Side-chain substitutions in a nanobody directed at a VapC family toxin

The target is a VapC family toxin of a type II toxin-antitoxin system from Alteromonadales.

Target sequence: MADIINLTNYHPEHSDRILVDTNVWFWFTYASANEIHTDDKPSRYQIEKYPEFIGKVLDVGANLYHSPLNLAELAHLVERTEYKIYSSEHDVSRKAFRNIGECRERVVREVNKAWKSINDVSECIAHDLSPKSTELGLKLFSESTLDIYDSLYVTIAKEYKTNLILTDDTDFQSVDELSVLTARNH

Starting nanobody, numbered sequentially rather than by an antibody scheme: DVQLVESGGGLVQAGGSLRLSCAASGFIFDIPLSYWGRQAPGKGREWVSGILLTGQFTAYASSVKGRFTISRDNAKNTLYLQMNNLKPEDTALYYCVKLVKKKKNGSTPPTSYRYWGQGTQVTVSS

Predicted starting complex, target first:
């Protein structure tokens, strides 16, 4: 089982190496800059506590990390959110939405802005997804409640020694030798 | 070589307002993150507010949200902090920080550099 640390009880240290979950990146970037008036609207604590904590980490000079895997999930979250906003006023399928020129341009623009910001304040994990790390990820998937994306993500983090994960997802608690930084109450 | 100079601090009564400025001089380059921190006497540093890119993303500490507003003027290379409804617990030395990533030889991975100001004192009396 993971060590669970509430953000209010943690003071970042310069030596910290913190891997940030995609939802937290999404709240820090896209969701902080855009009005979301659908049922996908994040909780107030999600858009307040996580950005504040990231600011504290940067202030002490600690390291934030992202993975190339974050991009795929980030792009999905942005597109889904933009689709739900648009479809609240228009009767279109998600597939048809991708073909609406100005909507597509907005999604691409928002993903690029968010990804640039992530790269500006964090370092990419310098670790390739290999056959060996894939097998370890599948093993973690079978031993935890993580989905396969998160299982691969944690596997890479452990190999890169970024065992401190900033996330609101309680499934990370099922992982041994992991510390979870969260604003979620238990 | 970048230098940061804070100004606009001073003595103010509770409920009052101040506007802090952080002027950057020297070699000008892309600065993806700028933020304000503060440090009260005998206490650790506290991150106050940050701004990413051209002002697209802003964040605030819970203790100041709704009372403080961060902004920037790209033409003047200046970062601002508008502080309203000031409280005695806002008393601190306020400093600005700019984070920059730049390449040493154009072919190496970017390196993060932090530039710090000396700070400007804000004192809030009851």
């Amino acid at each position: 089982m993971a060590d669970i640390i509430n953000l209010t009880n943690y003071h970042p240290e310069h030596s910290d190496r913190i891997l940030v979950d995609t939802n937290v990146w999404f709240w820090f970037t896209y969701a902080s800059a855009n009005e979301i008036h659908t049922d996908d609207k994040p909780s107030r604590y999600q858009i307040e506590k996580y950005p504040e904590f990231i600011g504290k980490v940067l202030d002490v000079g600690a390291n934030l990390y992202h993975s190339p895997l974050n991009l795929a999930e980030l792009a999905h979250l942005v597109e889904r959110t933009e689709y739900k906003i648009y479809s609240s006023e228009h009767d279109v399928s998600r597939k048809a939405f991708r073909n609406i020129g100005e909507c597509r341009e907005r999604v691409v623009r928002e993903v690029n802005k968010a990804w640039k910001s992530i790269n500006d304040v964090s370092e990419c994990i310098a670790h390739d997804l290999s056959p060996k790390s894939t097998e370890l990820g599948l093993k973690l998937f079978s031993e935890s409640t993580l989905d396969i994306y998160d299982s691969l993500y944690v596997t890479i983090a452990k190999e890169y020694k970024t065992n401190l994960i900033l996330t609101d997802d309680t499934d990370f608690q099922s992982v041994d030798e992991l510390s979870v930084l969260t604003a979620r109450n238990h | 070589d970048v230098q940061l100079v804070e100004s606009g601090g001073g003595l103010v009564q509770a409920g009052g307002s101040l506007r802090l400025s952080c002027a950057a001089s020297g070699f000008i380059f892309d600065i993806p993150l700028s933020y304000w921190g503060r440090q009260a006497p005998g206490k650790g540093r506290e991150w106050v507010s940050g701004i990413l890119l051209t002002g697209q993303f802003t964040a605030y500490a819970s203790s100041v949200k709704g009372r403080f507003t961060i902004s920037r003027d790209n033409a003047k290379n200046t970062l601002y902090l508008q502080m309203n409804n000031l409280k005695p617990e806002d008393t601190a030395l306020y400093y600005c920080v700019k984070l920059v990533k730049k390449k040493k030889n154009g072919s190496t991975p970017p390196t993060s550099y932090r530039y710090w100001g000396q700070g400007t004192q804000v004192t809030v009396s009851s």

All structures and binding effects described here are computed estimates, which only experiment could confirm.

The first trial makes Y35→R in the binder's CDR1, and the variant is predicted to grip the target far more loosely than the starting design does. Y35 packs against the target's D59 and forms a hydrogen bond with it. Arginine might seem a natural partner for aspartate, but the variant cannot be placed reliably on the target. Since D59 already has a salt bridge with the binder's R45, a second cation may be poor compensation for the lost ring. The starting design remains the incumbent.

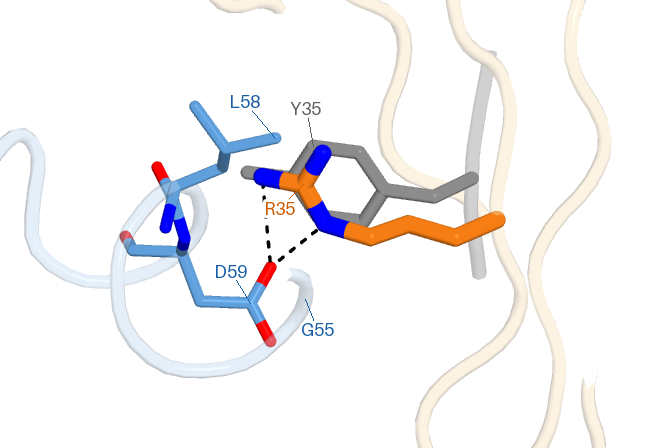
Y35→R beside target G55, L58 and D59, with the old side chain in gray, the new one in orange and target residues in blue. These views use one predicted model apiece and draw its polar contacts as dashes; the description keeps to bonds found in a majority of the models.

The next trial, F57→Q in CDR2, is predicted to leave the stability of the complex about the same. The phenylalanine only grazes target F28, whereas glutamine rests against target T29 and A33, and the binder's K101 gains a salt bridge to target D120. The aromatic ring thus appears dispensable, but the new contacts bring no net advantage and glutamine is not adopted.

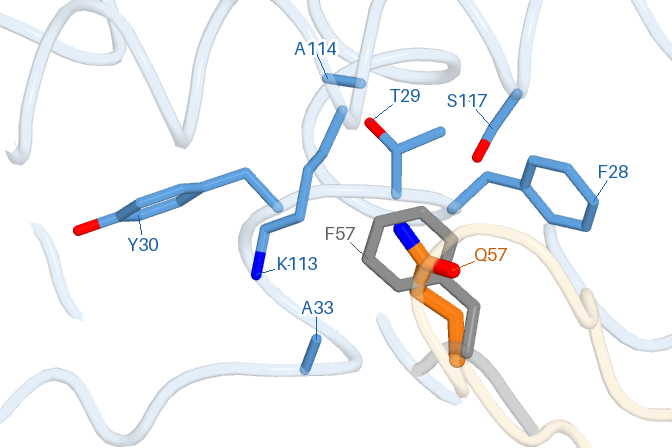
F57→Q with target F28, T29, A33 and neighboring residues.

If the binder undergoes P32→G in CDR1, the complex is expected to form about as readily as before. Proline lies against target D120, which glycine scarcely reaches, while the binder's S112 picks up a hydrogen bond to target E123. Either the proline contact is worth little or the new bond offsets its loss. The incumbent is kept.

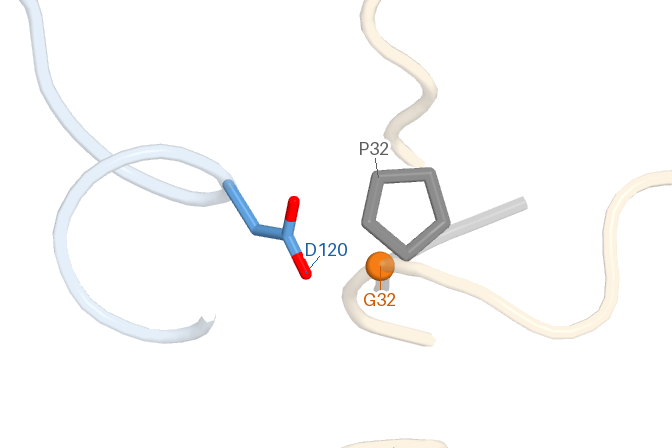
P32→G next to target D120.

Between the incumbent and the CDR1 variant D30→N/L33→Q, the predicted better binder is the incumbent, by a wide margin. The binder's D30 forms a salt bridge with target K116, and its L33 packs against target L58. One substitution removes a charge and the other puts a polar amide at a hydrophobic contact. No dependable model of the complex results, and the loss cannot be assigned to either substitution alone.

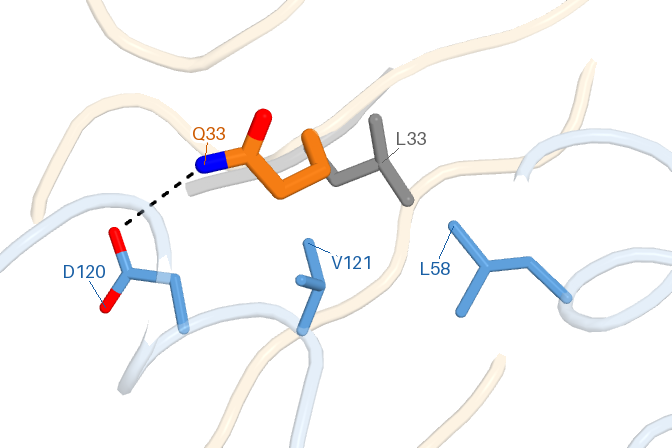
L33→Q with target L58, D120 and V121.

For L52→I in CDR2, the prediction is a loss of binding. Leucine packs against target F28, and isoleucine keeps that contact while adding target S117 and V121. Elsewhere the binder's R114 gains target G61, but its A59 and K65 lose their packing on target P51 and E48. Branching closer to the backbone may shift how the nanobody sits, trading local contacts for more distant ones. Leucine stays.

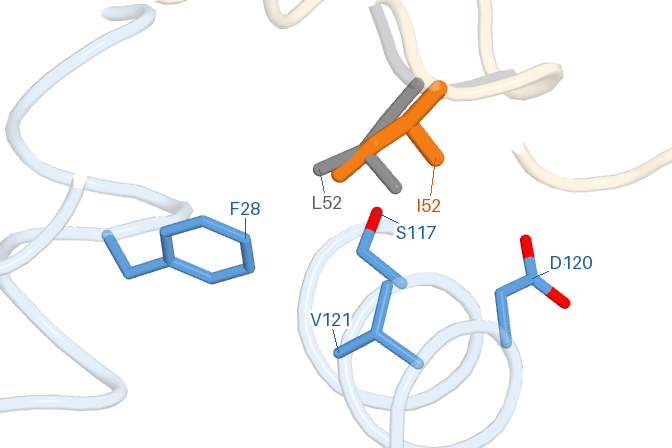
L52→I among target F28, S117, D120 and V121.

With T54→S/F57→A, both in CDR2, the modelled grip on the target tightens. T54 has no consistent partner, whereas serine packs against target K116. Alanine at 57 exchanges a glancing contact with target F28 for packing on target S32 and A33. The binder's K101 also gains a salt bridge to target D120, although W47 loses its contact with target D59 and S62 loses a hydrogen bond to target E52. Smaller side chains plausibly let the loop settle closer to the helical surface, but their separate contributions are unknown. Both pass into the new incumbent.

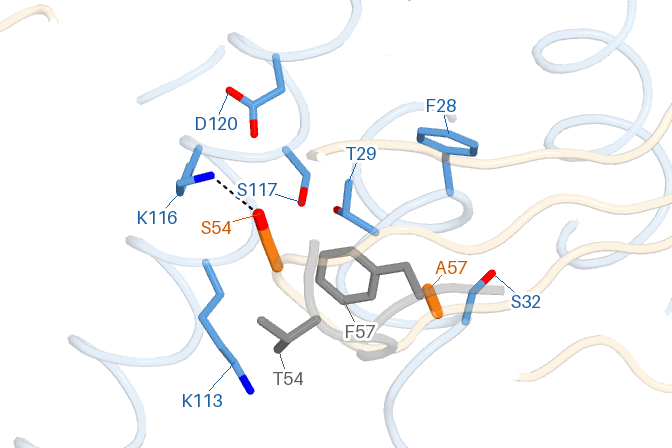
T54→S/F57→A with target F28, T29, S32, K113 and K116 among the surrounding residues.

Once K101→R is made in CDR3, the binder is expected to hold the target much more loosely than the incumbent does. Arginine preserves lysine's salt bridge with target D120, but it also brings positive charge close to target K116, which loses its salt bridge with the binder's D30. Repulsion from the longer, broader cation is a likely contributor, so conserving charge does not guarantee a harmless exchange. The substitution is discarded.

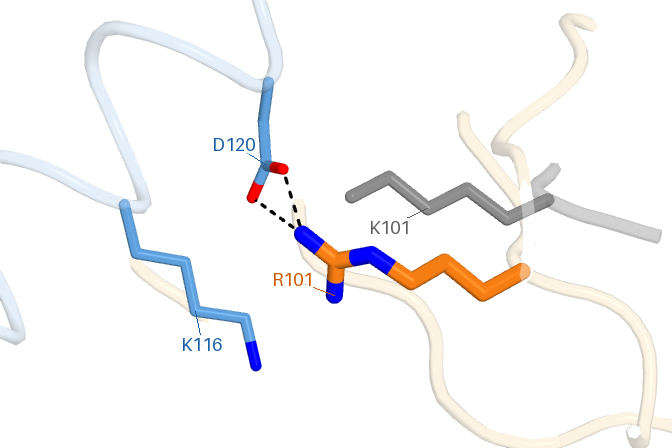
K101→R near target K116 and D120.

The pair P32→S/G55→R, in CDR1 and CDR2 respectively, is predicted to destabilize the complex severely. Serine keeps the proline's contact with target D120. The binder's G55 only brushes target A33 and S117, whereas arginine packs against target K113 and S117 and forms a salt bridge with target E110. Meanwhile the binder's D30 loses its bridge to target K116, and A57 loses target S32. A bulky cation may fit poorly beside the target's lysines, but the mixed contact changes do not account for so large a loss, and neither substitution is tested alone. The incumbent stands.

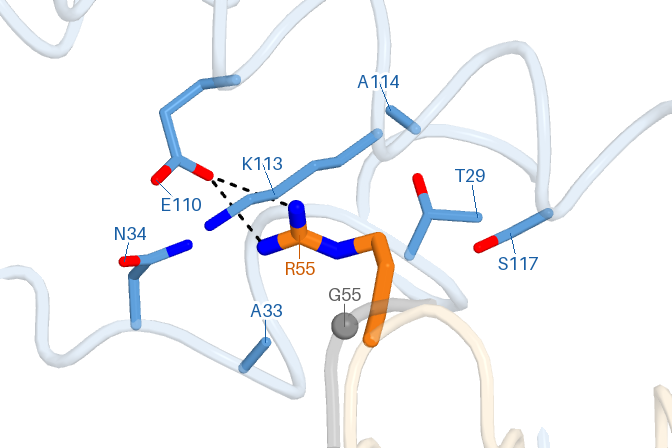
G55→R with target A33, E110, K113, S117 and their neighbors.

If the binder takes A59→K in CDR2 and R114→I in CDR3, the complex is expected to form far less readily. A59 sits against target P51, while R114 makes only light contact with target L58 and G61 in the incumbent. The variant has no credible modelled position on the target. Lysine may crowd a site suited to a methyl group, or isoleucine may remove a useful polar group, and the trial cannot separate these possibilities. Neither is retained.

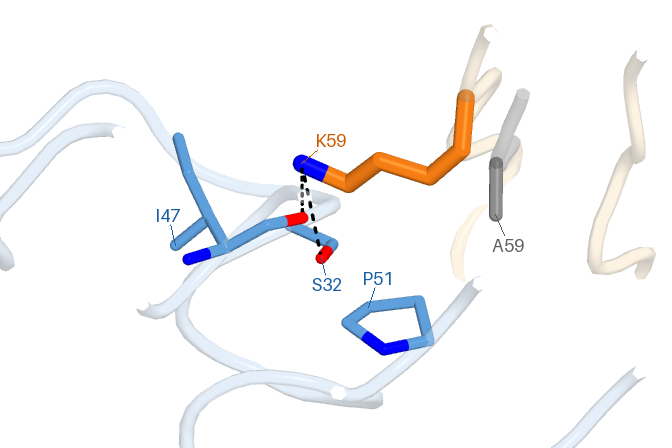
A59→K beside target S32, I47 and P51.

Of the incumbent and its CDR1 variant L33→Y, the variant is predicted to bind better. Leucine packs against target L58 and V121, while tyrosine lies against L58 and F28, its larger ring probably covering this hydrophobic patch more fully. The binder's W47 regains target D59, and K101 forms hydrogen bonds to the backbone of target N119 and S122. The salt bridges from D30 to target K116 and from K101 to target D120 both disappear, which suggests that neither is essential, and D30 also leaves the like charge of D120. Y33 joins the incumbent.

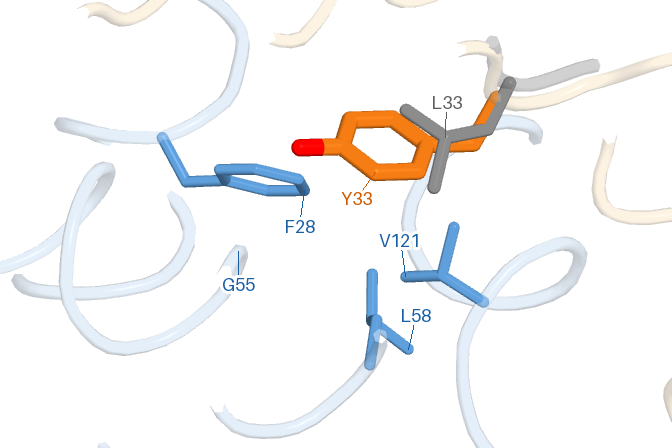
L33→Y with target F28, G55, L58 and V121.

The computed verdict on G55→T in CDR2 is a gain in binding. Glycine hardly meets target A33 and K113, whereas threonine packs against target T29, K113 and A114, and the binder's neighboring S54 recovers its contact with target K116. A compact, uncharged side chain appears to fill space that glycine leaves empty. T55 is carried forward.

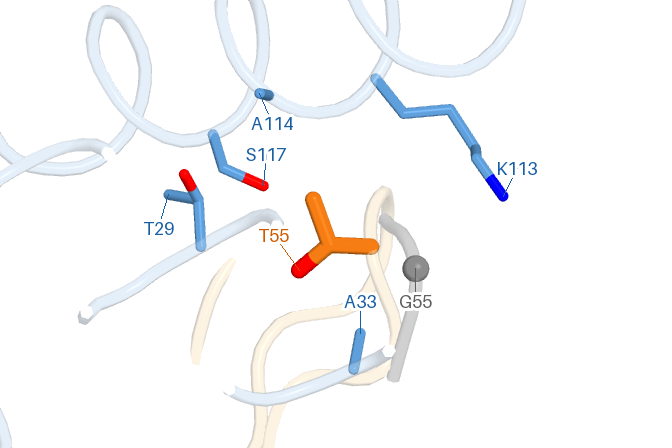
G55→T among target T29, A33, K113, A114 and S117.

Under T55→S at the same position, the predicted grip neither tightens nor loosens appreciably. Serine keeps the contact with target T29 and gives up those with K113 and A114, but it forms hydrogen bonds to target S117 through both its side chain and its backbone. The new polar contacts seem to balance the packing lost with the methyl group. The incumbent keeps threonine.

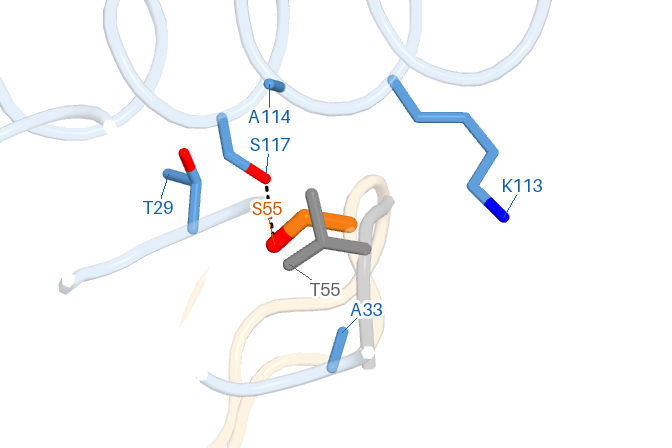
T55→S with target T29, K113, A114 and S117.

Once L52→V is introduced in CDR2, the binder is predicted to grip much more weakly than the incumbent. Valine touches target F28 and S117 just as leucine does, but the rest of the loop changes. The binder's S54, T55 and A57 lose packing on target K113, A114 and A33 respectively, although S54 gains hydrogen bonds. Valine and isoleucine both branch at the β-carbon and both fare worse, suggesting that leucine's shape helps seat the binder. L52 is retained.

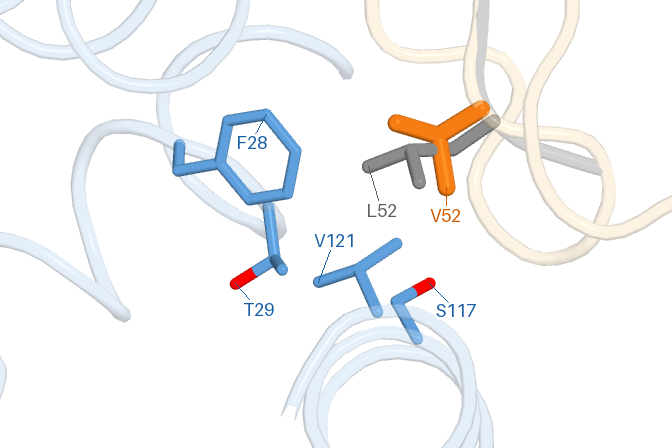
L52→V with target F28, T29, S117 and V121.

The combination Y33→L/S54→G, in CDR1 and CDR2, is expected to destabilize the complex. Tyrosine, which now contacts target L58 and V121, gives way to a leucine that reaches only L58. Serine packs against target K113 and K116, whereas glycine merely skims K113 and S117. The loss agrees with the earlier advantage of tyrosine over leucine, though the share due to glycine is unresolved. The incumbent is unchanged.

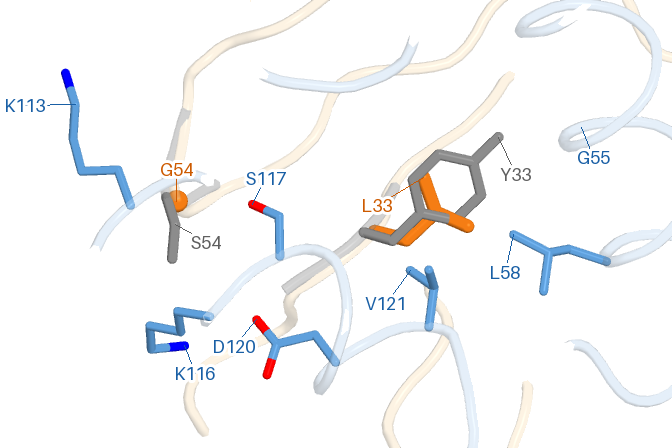
Y33→L/S54→G with target L58, K113, K116, S117, V121 and nearby residues.

If the binder undergoes K101→L in CDR3, the modelled complex forms about as readily as the incumbent's. Here lysine forms hydrogen bonds to the backbone of target N119 and S122, packs against D120 and makes a salt bridge with E123. Leucine instead packs against target V121 and S122, while the binder's K103 takes over a hydrogen bond to N119 and T55 gains one to target S117. Positive charge at 101 therefore seems replaceable, but without a predicted gain lysine stays.

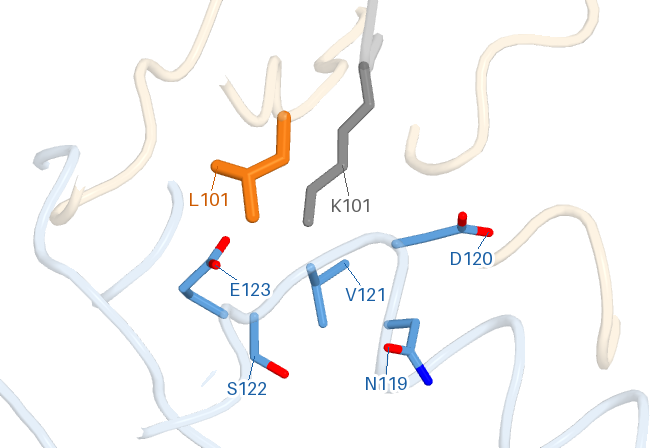
K101→L beside target N119, D120, V121, S122 and E123.

The best design overall carries L33→Y/T54→S/G55→T/F57→A. It is predicted to bind far better than the starting nanobody, and its interface is modelled with confidence.

Final sequence: DVQLVESGGGLVQAGGSLRLSCAASGFIFDIPYSYWGRQAPGKGREWVSGILLSTQATAYASSVKGRFTISRDNAKNTLYLQMNNLKPEDTALYYCVKLVKKKKNGSTPPTSYRYWGQGTQVTVSS

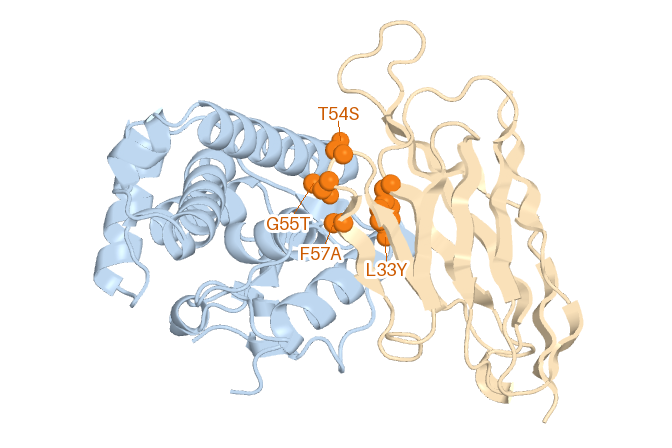
The final complex, with the target in pale blue, the binder in pale orange and side chains that differ from the start as orange spheres.

The predictions favor a binder that covers the target's hydrophobic F28, L58 and V121 with tyrosine at 33 and leucine at 52. They favor small, uncharged CDR2 residues against the helical surface around target T29, A33, K113 and K116: serine at 54 together with alanine at 57, and threonine or serine at 55. Target D59 is held by the binder's Y35 and the framework residues R45 and W47, with A59 resting on target P51 and R114 bonding to the backbone of target L58 and D59. Of these binder residues, only Y35 is tested alone, and it is preferred to arginine. Position 101 accepts lysine or leucine, and position 32 tolerates glycine in the starting design. The predictions argue against β-branched residues at 52, arginine at 35 or 101, and the pairs D30→N/L33→Q, P32→S/G55→R, A59→K/R114→I and Y33→L/S54→G. On this surface they generally favor well-fitted packing over added or bulkier positive charges.